# Comparing minibinder variants against the bacterial PTS fructose transporter subunit IIA

Target sequence: MENQMDTIMTLEEVAKYLKVSERTIVDWVANGKIPGGKLGNSWRFRRGDIDNWINEKLRPNLSQNVQNSYPIRSLIRPDRVFMTDFKTKDEILNFLIDKSYDIPGISSRMELSAAIFEREKLMSTGIGLSIAIPHVRLNGVSEISVFIAVNETDITDYEAIDNKPVRILILIIAGRSNHTDYIKVLAKISGLLKSDLTREQILASKSVKDTYSILTNASESL

Starting binder sequence: SEEDDKILFEILSSKDGRELLKKKLKDFSKREALDKYINLTRIFVENIEIMKDIRKIIKKFPDS

Folding the sequences together gives this model.
């Protein structure tokens, strides 16, 4: 039984191992992106170094919240935070649609509703920890909008990856030209709610004002 | 980092690369695997087929 940490790999073997092209590995090693060393005119890689390199990229990294990114506090508006008590996925999504379809760039309620439900049909946006992130991009929209609902009870028919009910919904509406900012907003809002303390405070909150304050205070620490 | 995101995108865009992810996750707790899924949604939010495969890997994770 060979110790895989001690295995020395060629560039071709690394490409096969990582399931990428050899050209990709050439580009990565030329830019110092993958750990390797030269032996003569050829690159050699330790299997253990490659394994550790991948594992490090899978690890969450809190230091990557450098504040050169999109200002999330300004997206969280008090008139777009709601305390709700619906029983089903369709009910709470229709509520958020009713609160959001009149923003600039949306042609009708039907346009927004169709986009949201078609997106959910492809794969549920229940990401676990009682959170769902329904999201769409629409051609007419120029600015990213966020609408947040905190439901008093469990929504059990909103499929989530951890098979637990949903209680917090974050609707994100963006335009086709907002791709990079859209991804940053999604990441920051999701990261904000991964904090057990922040999420527990929101779920215990009894008012829009308190929920809004919790969200904005947490967003300032990003 | 943005560079780490590009590297992960390249590896995980293929089905064989996603099988590598499955092997790398087996030492994680279910909560750690869930945290990885949430982090990966930012990279693949519009890549539904890739996200479906990642979702399958995470959902089969043992609950212990």
């Amino acid at each position: 039984m060979e110790n895989q940490m001690d295995t020395i790999m060629t560039l071709e073997e690394v490409a096969k191992y990582l399931k990428v092209s050899e050209r990709t590995i050439v580009d990565w090693v030329a830019n110092g992106k993958i750990p390797g060393g030269k032996l003569g005119n050829s690159w050699r890689f330790r299997r253990g170094d490659i394994d550790n390199w991948i594992n490090e990229k899978l690890r969450p990294n809190l230091s990557q919240n450098v504040q050169n990114s999109y200002p999330i506090r300004s997206l969280i508006r008090p008139d777009r935070v709601f305390m709700t008590d619906f029983k089903t996925k369709d009910e709470i999504l229709n509520f958020l649609i009713d609160k959001s379809y009149d923003i600039p760039g949306i042609s009708s309620r039907m346009e927004l509703s169709a986009a949201i439900f078609e997106r959910e049909k492809l794969m549920s946006t229940g990401i676990g920890l009682s959170i769902a992130i329904p999201h769409v991009r629409l051609n007419g929209v120029s600015e990213i909008s966020v609408f947040i609902a905190v439901n008093e009870t469990d929504i059990t028919d909103y499929e989530a990856i951890d098979n637990k009910p949903v209680r917090i919904l974050i609707l994100i509406i963006a335009g086709r030209s907002n791709h990079t900012d859209y991804i940053k907003v999604l990441a920051k809002i999701s990261g904000l709610l991964k904090s057990d303390l922040t999420r527990e405070q929101i779920l215990a909150s009894k008012s829009v004002k308190d929920t809004y304050s919790i969200l904005t205070n947490a967003s300032e620490s990003l | 980092s943005e560079e780490d995101d590009k590297i992960l995108f390249e590896i995980l865009s293929s089905k064989d690369g996603r099988e590598l992810l499955k092997k790398k996750l087996k030492d994680f707790s279910k909560r750690e695997a869930l945290d990885k899924y949430i982090n990966l949604t930012r990279i693949f939010v519009e890549n539904i087929e890739i996200m479906k495969d990642i979702r399958k890997i995470i959902k089969k994770f043992p609950d212990s």

All structures and binding effects described here are computed predictions, and none has been measured.

## Round 1: Lys24→Tyr

Binder Lys24, in helix 2, becomes an aromatic tyrosine. The starting design, our first parent, cannot be placed reliably on the target, so the lysine's contacts are unknown. Is the variant predicted to bind more tightly than the parent?

No, less tightly, and the parent stays. The variant's placement is also uncertain, leaving no contacts to explain the result.

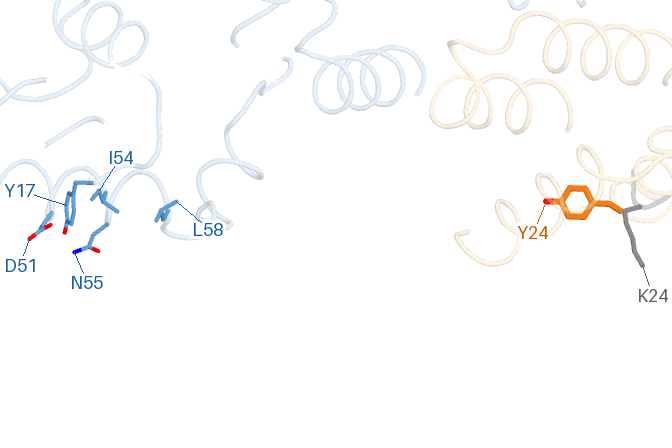
Lys24→Tyr, with the old side chain gray, the new one orange, and target residues Tyr17, Asp51, Ile54, Asn55 and Leu58 blue. Here and below, any dashes link polar atoms that lie close in one sampled model; some don't hold up in repeat predictions, and the text doesn't count them.

## Round 2: Lys36→Ala/Glu46→Asp

Binder Lys36 in helix 3 shrinks to alanine, and Glu46 in a loop becomes the shorter acid. Neither old residue has reliably modelled contacts. How does this variant stack up against the parent on predicted binding?

Far ahead, and it becomes the parent. Binder Asp46 forms a salt bridge with target Arg137 and a hydrogen bond to target His179, while Ala36 only grazes target Leu58. The short acid may fit this polar site well, and removing the lysine may ease crowding or repulsion near target Arg59. Either change, or both, could be responsible.

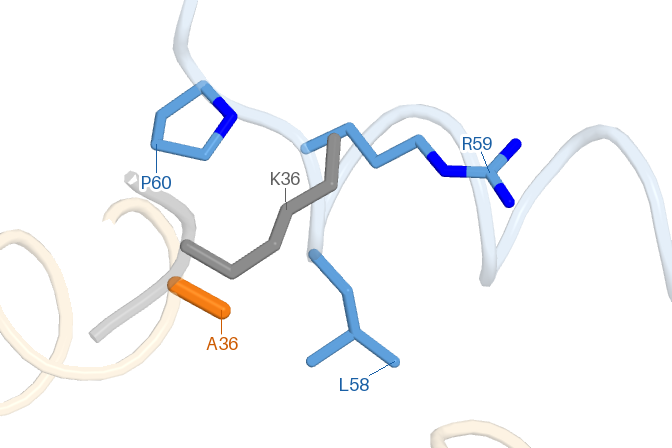
Lys36→Ala beside target Leu58, Arg59 and Pro60.

## Round 3: Arg42→Lys

Binder Arg42 in helix 3 lies against target Ile183, Leu186 and Ala187. Lysine keeps its positive charge. Which is expected to bind more tightly, the variant or the parent?

Neither; they look equivalent, so arginine stays. Lysine touches the same nonpolar residues, suggesting that this patch has no particular need for arginine's guanidinium group.

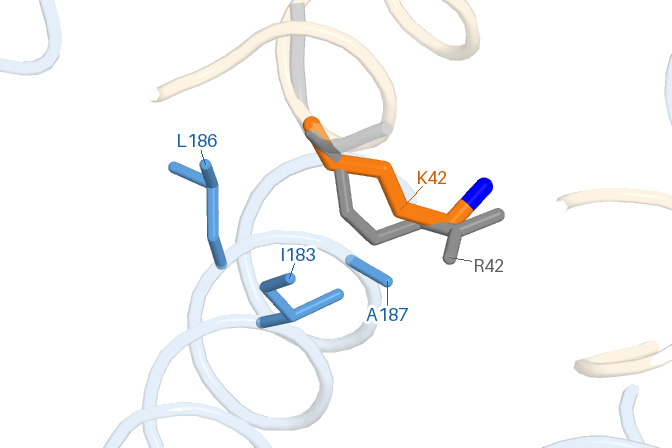
Arg42→Lys with target Ile183, Leu186 and Ala187.

## Round 4: Tyr37→Trp/Met51→Ile

Binder Tyr37 in helix 3 touches target Ile127 and Ile161, and Met51 in helix 4 touches target Met123. With a larger ring at one and a branched chain at the other, is binding predicted to be tighter?

No, about as tight, and neither change is kept. Trp37 meets target Met123 and Ile161 and hydrogen-bonds to the backbone of target Ile127, while Ile51 still reaches Met123. The variant seems to exchange one adequate fit for another.

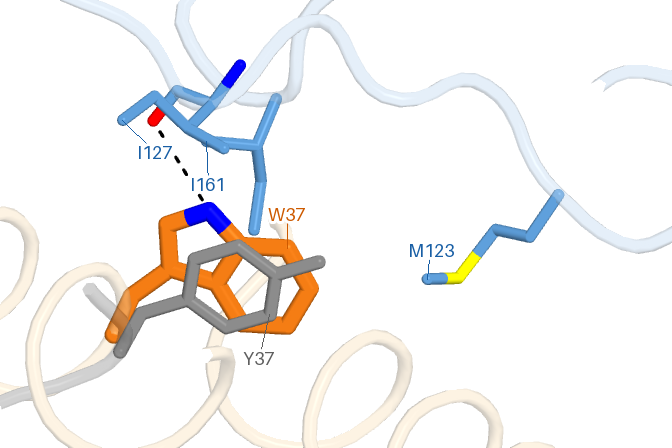
Tyr37→Trp among target Met123, Ile127 and Ile161.

## Round 5: Lys24→Leu/Ile48→Leu

Binder Lys24 hydrogen-bonds to target Tyr17, forms a salt bridge with target Asp51 and rests on target Ile54 and Leu58. Binder Ile48 in helix 4 touches target Leu122. With leucine at both positions, where does predicted binding stand?

Roughly level with the parent, which stays. Leu24 loses the polar bonds but keeps the nonpolar contacts, Leu48 adds target Met123, and binder Glu10 now touches target Thr24. The lysine's polar bonds may be worth little, or the added packing may offset their loss.

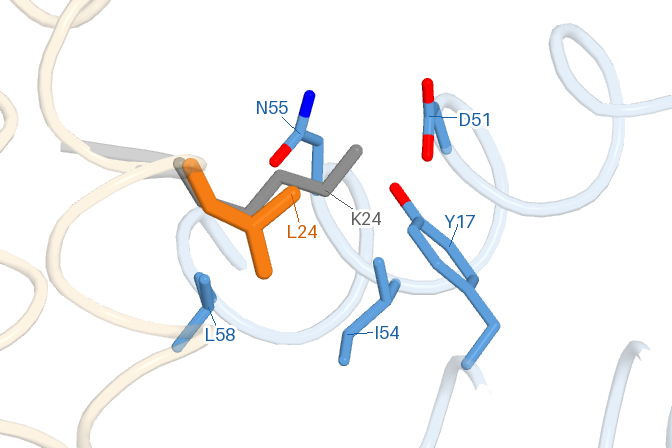
Lys24→Leu with target Tyr17, Asp51, Ile54, Asn55 and Leu58.

## Round 6: Asp16→Lys/Val45→Tyr

Binder Asp16 in helix 2, which touches target Lys19, reverses its charge. Binder Val45, a loop residue against target Tyr182 and Ile183, grows into tyrosine. Which is modelled to bind more tightly, variant or parent?

The parent, so both changes are dropped. Lys16 remains against target Lys19, while Tyr45 keeps target Tyr182 but trades Ile183 for His135. Neighbouring positive charges or an oversized ring could each account for the loss.

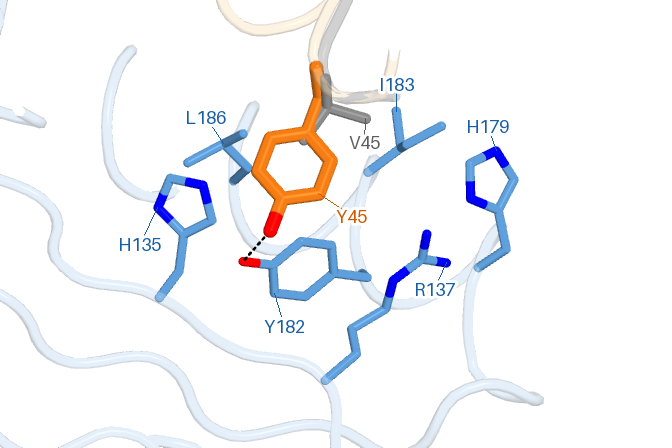
Val45→Tyr with target residues including His135, Tyr182 and Ile183.

## Round 7: Ile7→Lys/Tyr37→Phe

Binder Ile7 in helix 1, nestled against target Trp28, Trp53 and Lys57, becomes charged. Binder Tyr37, against target Ile127 and Ile161, loses its hydroxyl. Is the variant expected to bind more tightly than the parent?

No, less tightly, and it is set aside. Lys7 keeps the tryptophans but leaves target Lys57 for Lys33 and Ile34, hydrogen-bonding to the Lys33 backbone. Phe37 keeps its partners, while contacts elsewhere come and go. Placing a charge against aromatic rings is a plausible cost, though the missing hydroxyl may also matter.

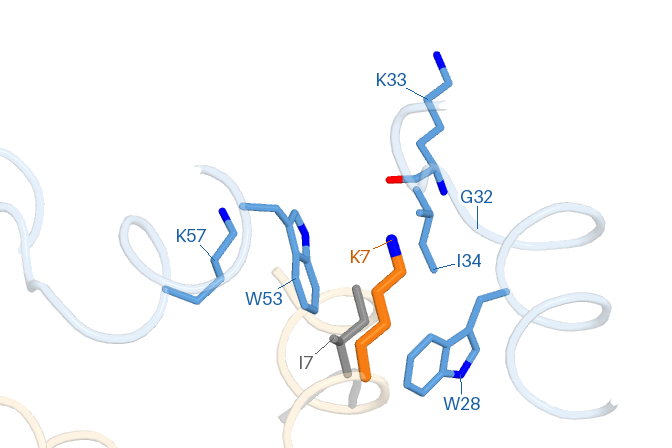
Ile7→Lys with target residues including Trp28, Lys33, Trp53 and Lys57.

## Round 8: Pro62→Leu

Binder Pro62, near the end of helix 4, makes no lasting contact with the target. How does a leucine here compare with the parent on predicted binding?

It comes out far ahead and is carried forward. Binder Leu62 packs against target Ile161. Nearby, binder Lys59 gives up a salt bridge with target Glu159 for hydrogen bonds to the target's Ile161 backbone and Asn163, and binder Asp63 also bonds to Asn163. Proline interrupts helical hydrogen bonding, so leucine probably steadies the helix as well as adding a nonpolar contact.

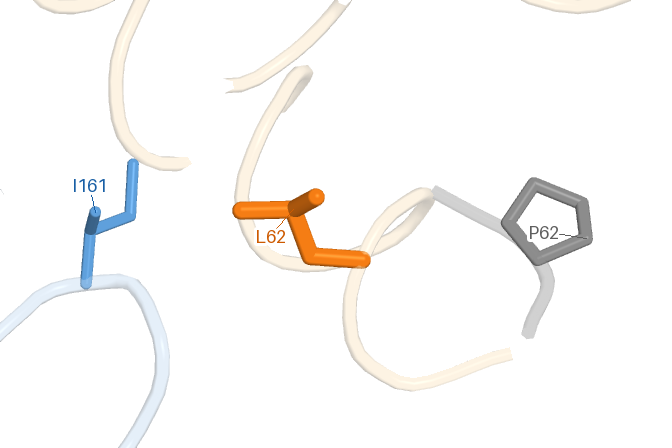
Pro62→Leu beside target Ile161, with the old binder laid onto the new pose.

## Round 9: Phe28→Leu

Binder Phe28, in the loop before helix 3, leans on target Leu58 and Arg59. Compare a leucine variant with the parent: which is predicted to bind more tightly?

Neither has a clear edge, and phenylalanine stays. Leu28 keeps target Arg59 but loses Leu58. Elsewhere, binder Lys24 gains target Ile54 and binder Ile11 loses target Trp53. A smaller nonpolar side chain appears sufficient here.

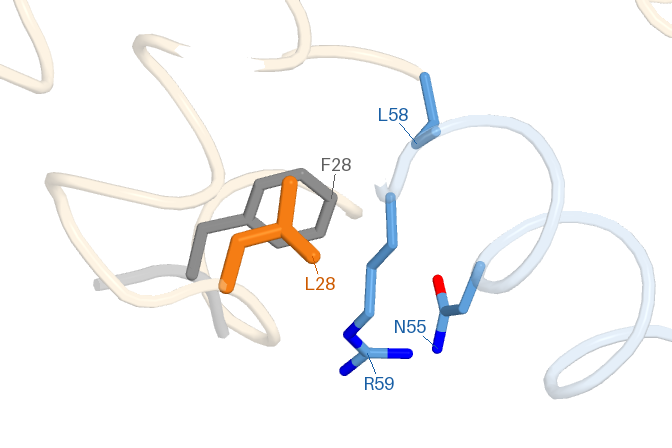
Phe28→Leu near target Asn55, Leu58 and Arg59.

## Round 10: Lys52→Glu/Leu62→Phe

In the binder's helix 4, Lys52 touches target Leu122 and Met123, and Leu62 touches target Ile161. Does reversing the first residue's charge and making the second aromatic tighten predicted binding?

No, predicted binding weakens, and the parent stays. Glu52 retains only target Met123, while Phe62 touches target Ile161 and Asp162. The shorter acid may cover the nonpolar surface less well, or the rigid ring may fit less comfortably than leucine. This pair cannot separate those explanations.

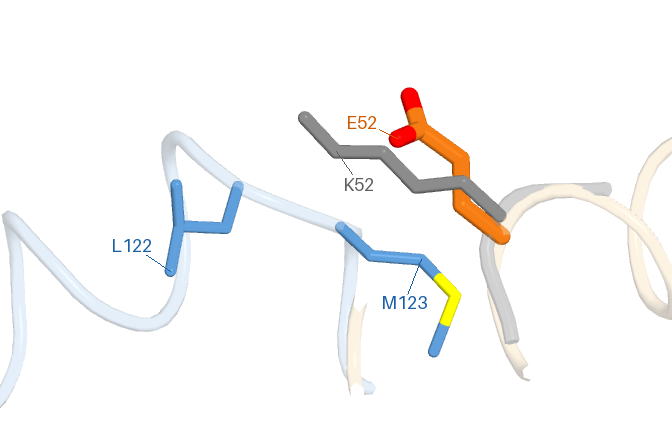
Lys52→Glu beside target Leu122 and Met123.

## Round 11: Ile38→Thr/Arg55→Trp

Binder Ile38 in helix 3 contacts target Ile127 and Lys194. Binder Arg55 in helix 4 lies on target Met123 and Ile161 and forms a salt bridge with target Glu159. With threonine and tryptophan in their places, how does predicted binding stack up?

Ahead of the parent, and both changes are kept. Thr38 touches target Leu62 and hydrogen-bonds to target Lys194. Trp55 spreads across target Met123, Glu159, Ala160 and Ile161. Binder Leu34, Asp35 and Tyr37 gain contacts, while binder Lys59 lets go of Ile161. The broad ring, the new hydrogen bond or both may outweigh the lost salt bridge.

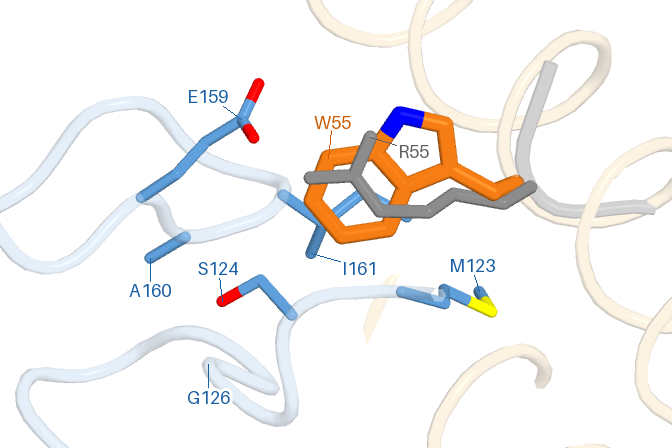
Arg55→Trp with target residues including Met123, Glu159, Ala160 and Ile161.

## Round 12: Arg31→Glu/Leu34→Asn

In helix 3, binder Arg31 touches target Leu129, hydrogen-bonds to the target's Lys194 backbone and pairs with target Asp196, though it lies near positive target Arg199. Binder Leu34 touches target Leu129 and Asp162. With an acid and an amide replacing them, which design is expected to bind more tightly?

The parent, by a wide margin, so it stays. Glu31 finds no stable partner, and Asn34 touches only target Lys194. Both have left target Leu129. Losing that packing, the salt bridge or both probably explains the drop.

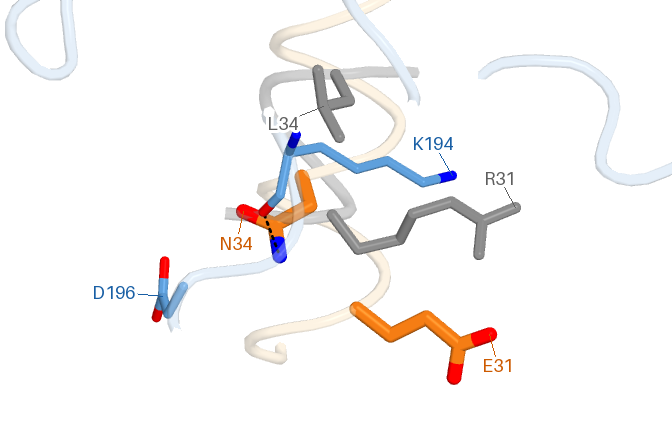
Arg31→Glu/Leu34→Asn near target Lys194 and Asp196, with the old binder laid onto the new pose.

## Round 13: Leu20→Met/Arg42→Ser

Binder Leu20 in helix 2, against target Leu18, becomes methionine. Binder Arg42, against target Ile183, Leu186 and Ala187, shrinks to serine. Is this variant modelled to bind more tightly?

No, about as tightly, and it is not adopted. Met20 keeps target Leu18, while Ser42 keeps target Leu186 and Ala187 but loses Ile183. Binder Asp35 and Thr38 also lose target Leu62, suggesting that these lost contacts contribute little.

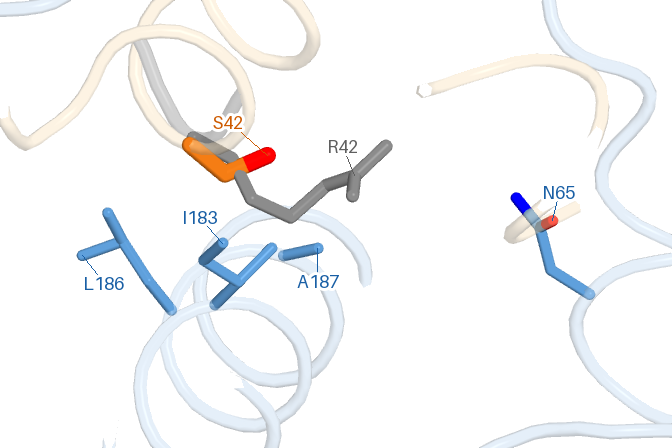
Arg42→Ser with target Asn65, Ile183, Leu186 and Ala187.

## Round 14: Asp16→Glu/Arg42→Val

Binder Asp16, beside target Lys19, becomes a longer acid. Binder Arg42, on target Ile183, Leu186 and Ala187, becomes nonpolar valine. Where does this leave predicted binding relative to the parent?

Roughly level, so the parent stays. Both new residues keep the old partners, although binder Asp35 and Thr38 again lose target Leu62. Matching a nonpolar patch with valine brings no evident gain in this pairing.

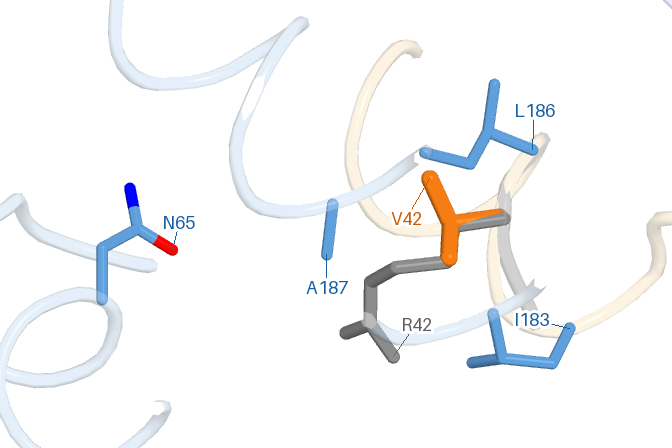
Arg42→Val with target Asn65, Ile183, Leu186 and Ala187.

## Round 15: Leu34→Asn/Met51→Ile

Binder Leu34, against target Leu129 and Asp162, turns polar, while binder Met51, against target Met123, becomes isoleucine. Which is predicted to bind more tightly, variant or parent?

The parent, by far, and both changes are dropped. Asn34 hydrogen-bonds to the backbone of target Ile127 but loses leucine's packing. Ile51 keeps target Met123, though binder Tyr37 loses it. Asn34 is the likelier cause, since it appears in both large losses, whereas Ile51 was tolerated in round 4. It is never tested alone, however.

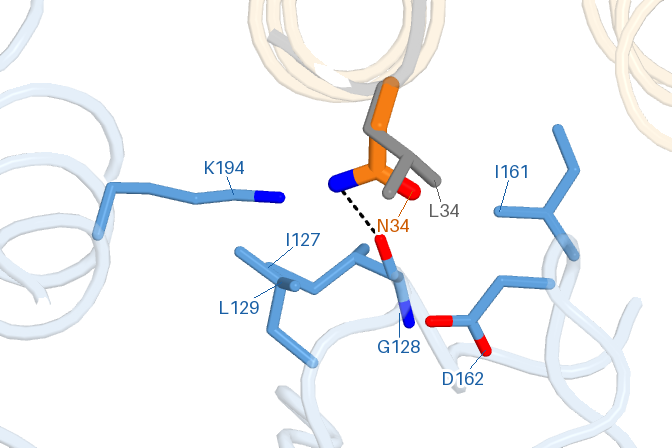
Leu34→Asn with target residues including Ile127, Leu129 and Asp162.

## Round 16: Lys24→His

In this parent, binder Lys24 hydrogen-bonds to target Tyr17 and Asn55, pairs with target Asp51 and touches target Leu58. Is a histidine variant expected to bind more tightly?

No, about as tightly, and lysine stays. His24 lies against target Asp51, Ile54, Asn55 and Leu58 and keeps the hydrogen bond to Asn55. Binder Lys23 takes over the bond to target Tyr17 but approaches positive target Arg47. As in round 5, the salt bridge seems replaceable.

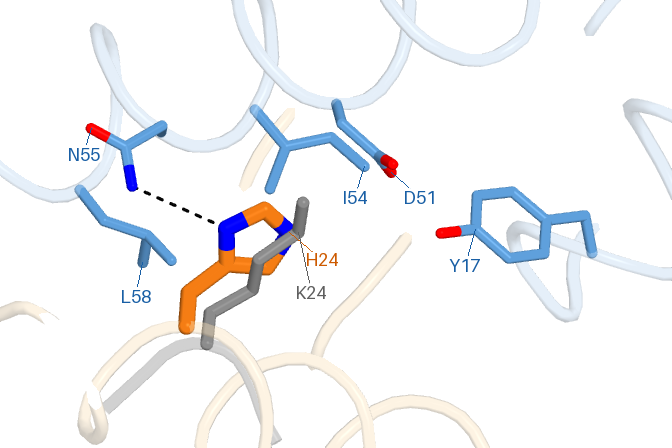
Lys24→His with target Tyr17, Asp51, Ile54, Asn55 and Leu58.

## Round 17: Arg42→Thr

Binder Arg42, still on target Ile183, Leu186 and Ala187, becomes a small, uncharged threonine. How does the variant stack up against the parent on predicted binding?

Roughly level, and the parent is retained. Thr42 keeps target Leu186 and Ala187 but loses Ile183. Together with lysine, serine and valine, this suggests that neither length nor charge matters much here.

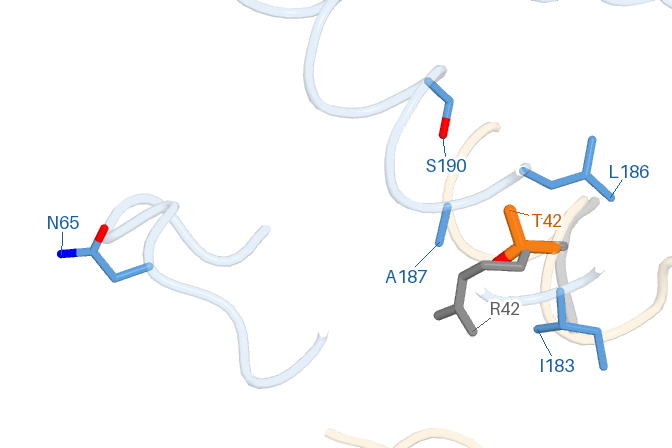
Arg42→Thr with target Asn65, Ile183, Leu186, Ala187 and Ser190.

## What this target wants from a binder

The best design carries Lys36→Ala/Ile38→Thr/Glu46→Asp/Arg55→Trp/Pro62→Leu. Its interface is modelled with confidence, and it is predicted to bind far more tightly than the start.

Its sequence: SEEDDKILFEILSSKDGRELLKKKLKDFSKREALDAYTNLTRIFVDNIEIMKDIWKIIKKFLDS

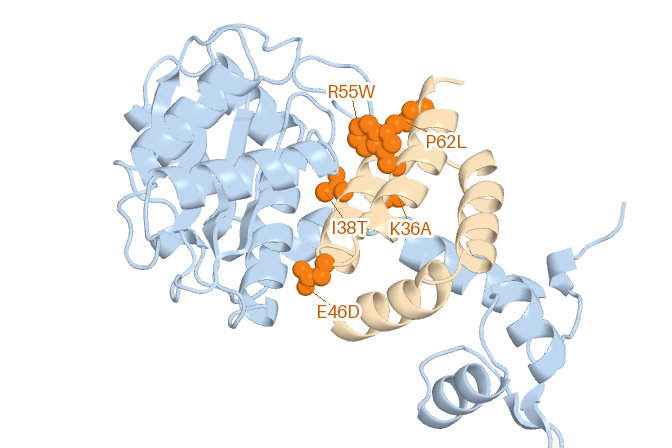
The whole complex, with the target pale blue, the binder pale orange and the side chains that differ from the start as orange spheres.

The predictions favor nonpolar coverage of target Met123, Ile127, Leu129 and Ile161 by binder helices 3 and 4. Leucine at binder position 62 has the clearest support, because it was tested alone. Binder Leu34 also appears important, and Trp55 with hydrogen-bonding Thr38 is favored as a pair.

Around that surface, they favor a small Ala36 together with Asp46, whose acid meets target Arg137 and His179. Paired changes also argue for keeping binder Arg31 opposite target Asp196, a compact Val45 against target Tyr182 and Ile183, and a nonpolar Ile7 against target Trp28 and Trp53.

Binder position 42 tolerates every replacement tried, and position 28 accepts leucine. Position 24 accepts leucine or histidine, although tyrosine fared worse in the starting design.

The predictions most strongly disfavor proline at binder position 62 and variants with asparagine at 34, including the one with Glu31. They also disfavor the binder combinations Lys7 with Phe37, Lys16 with Tyr45, and Glu52 with Phe62, though the responsible member of each pair remains uncertain.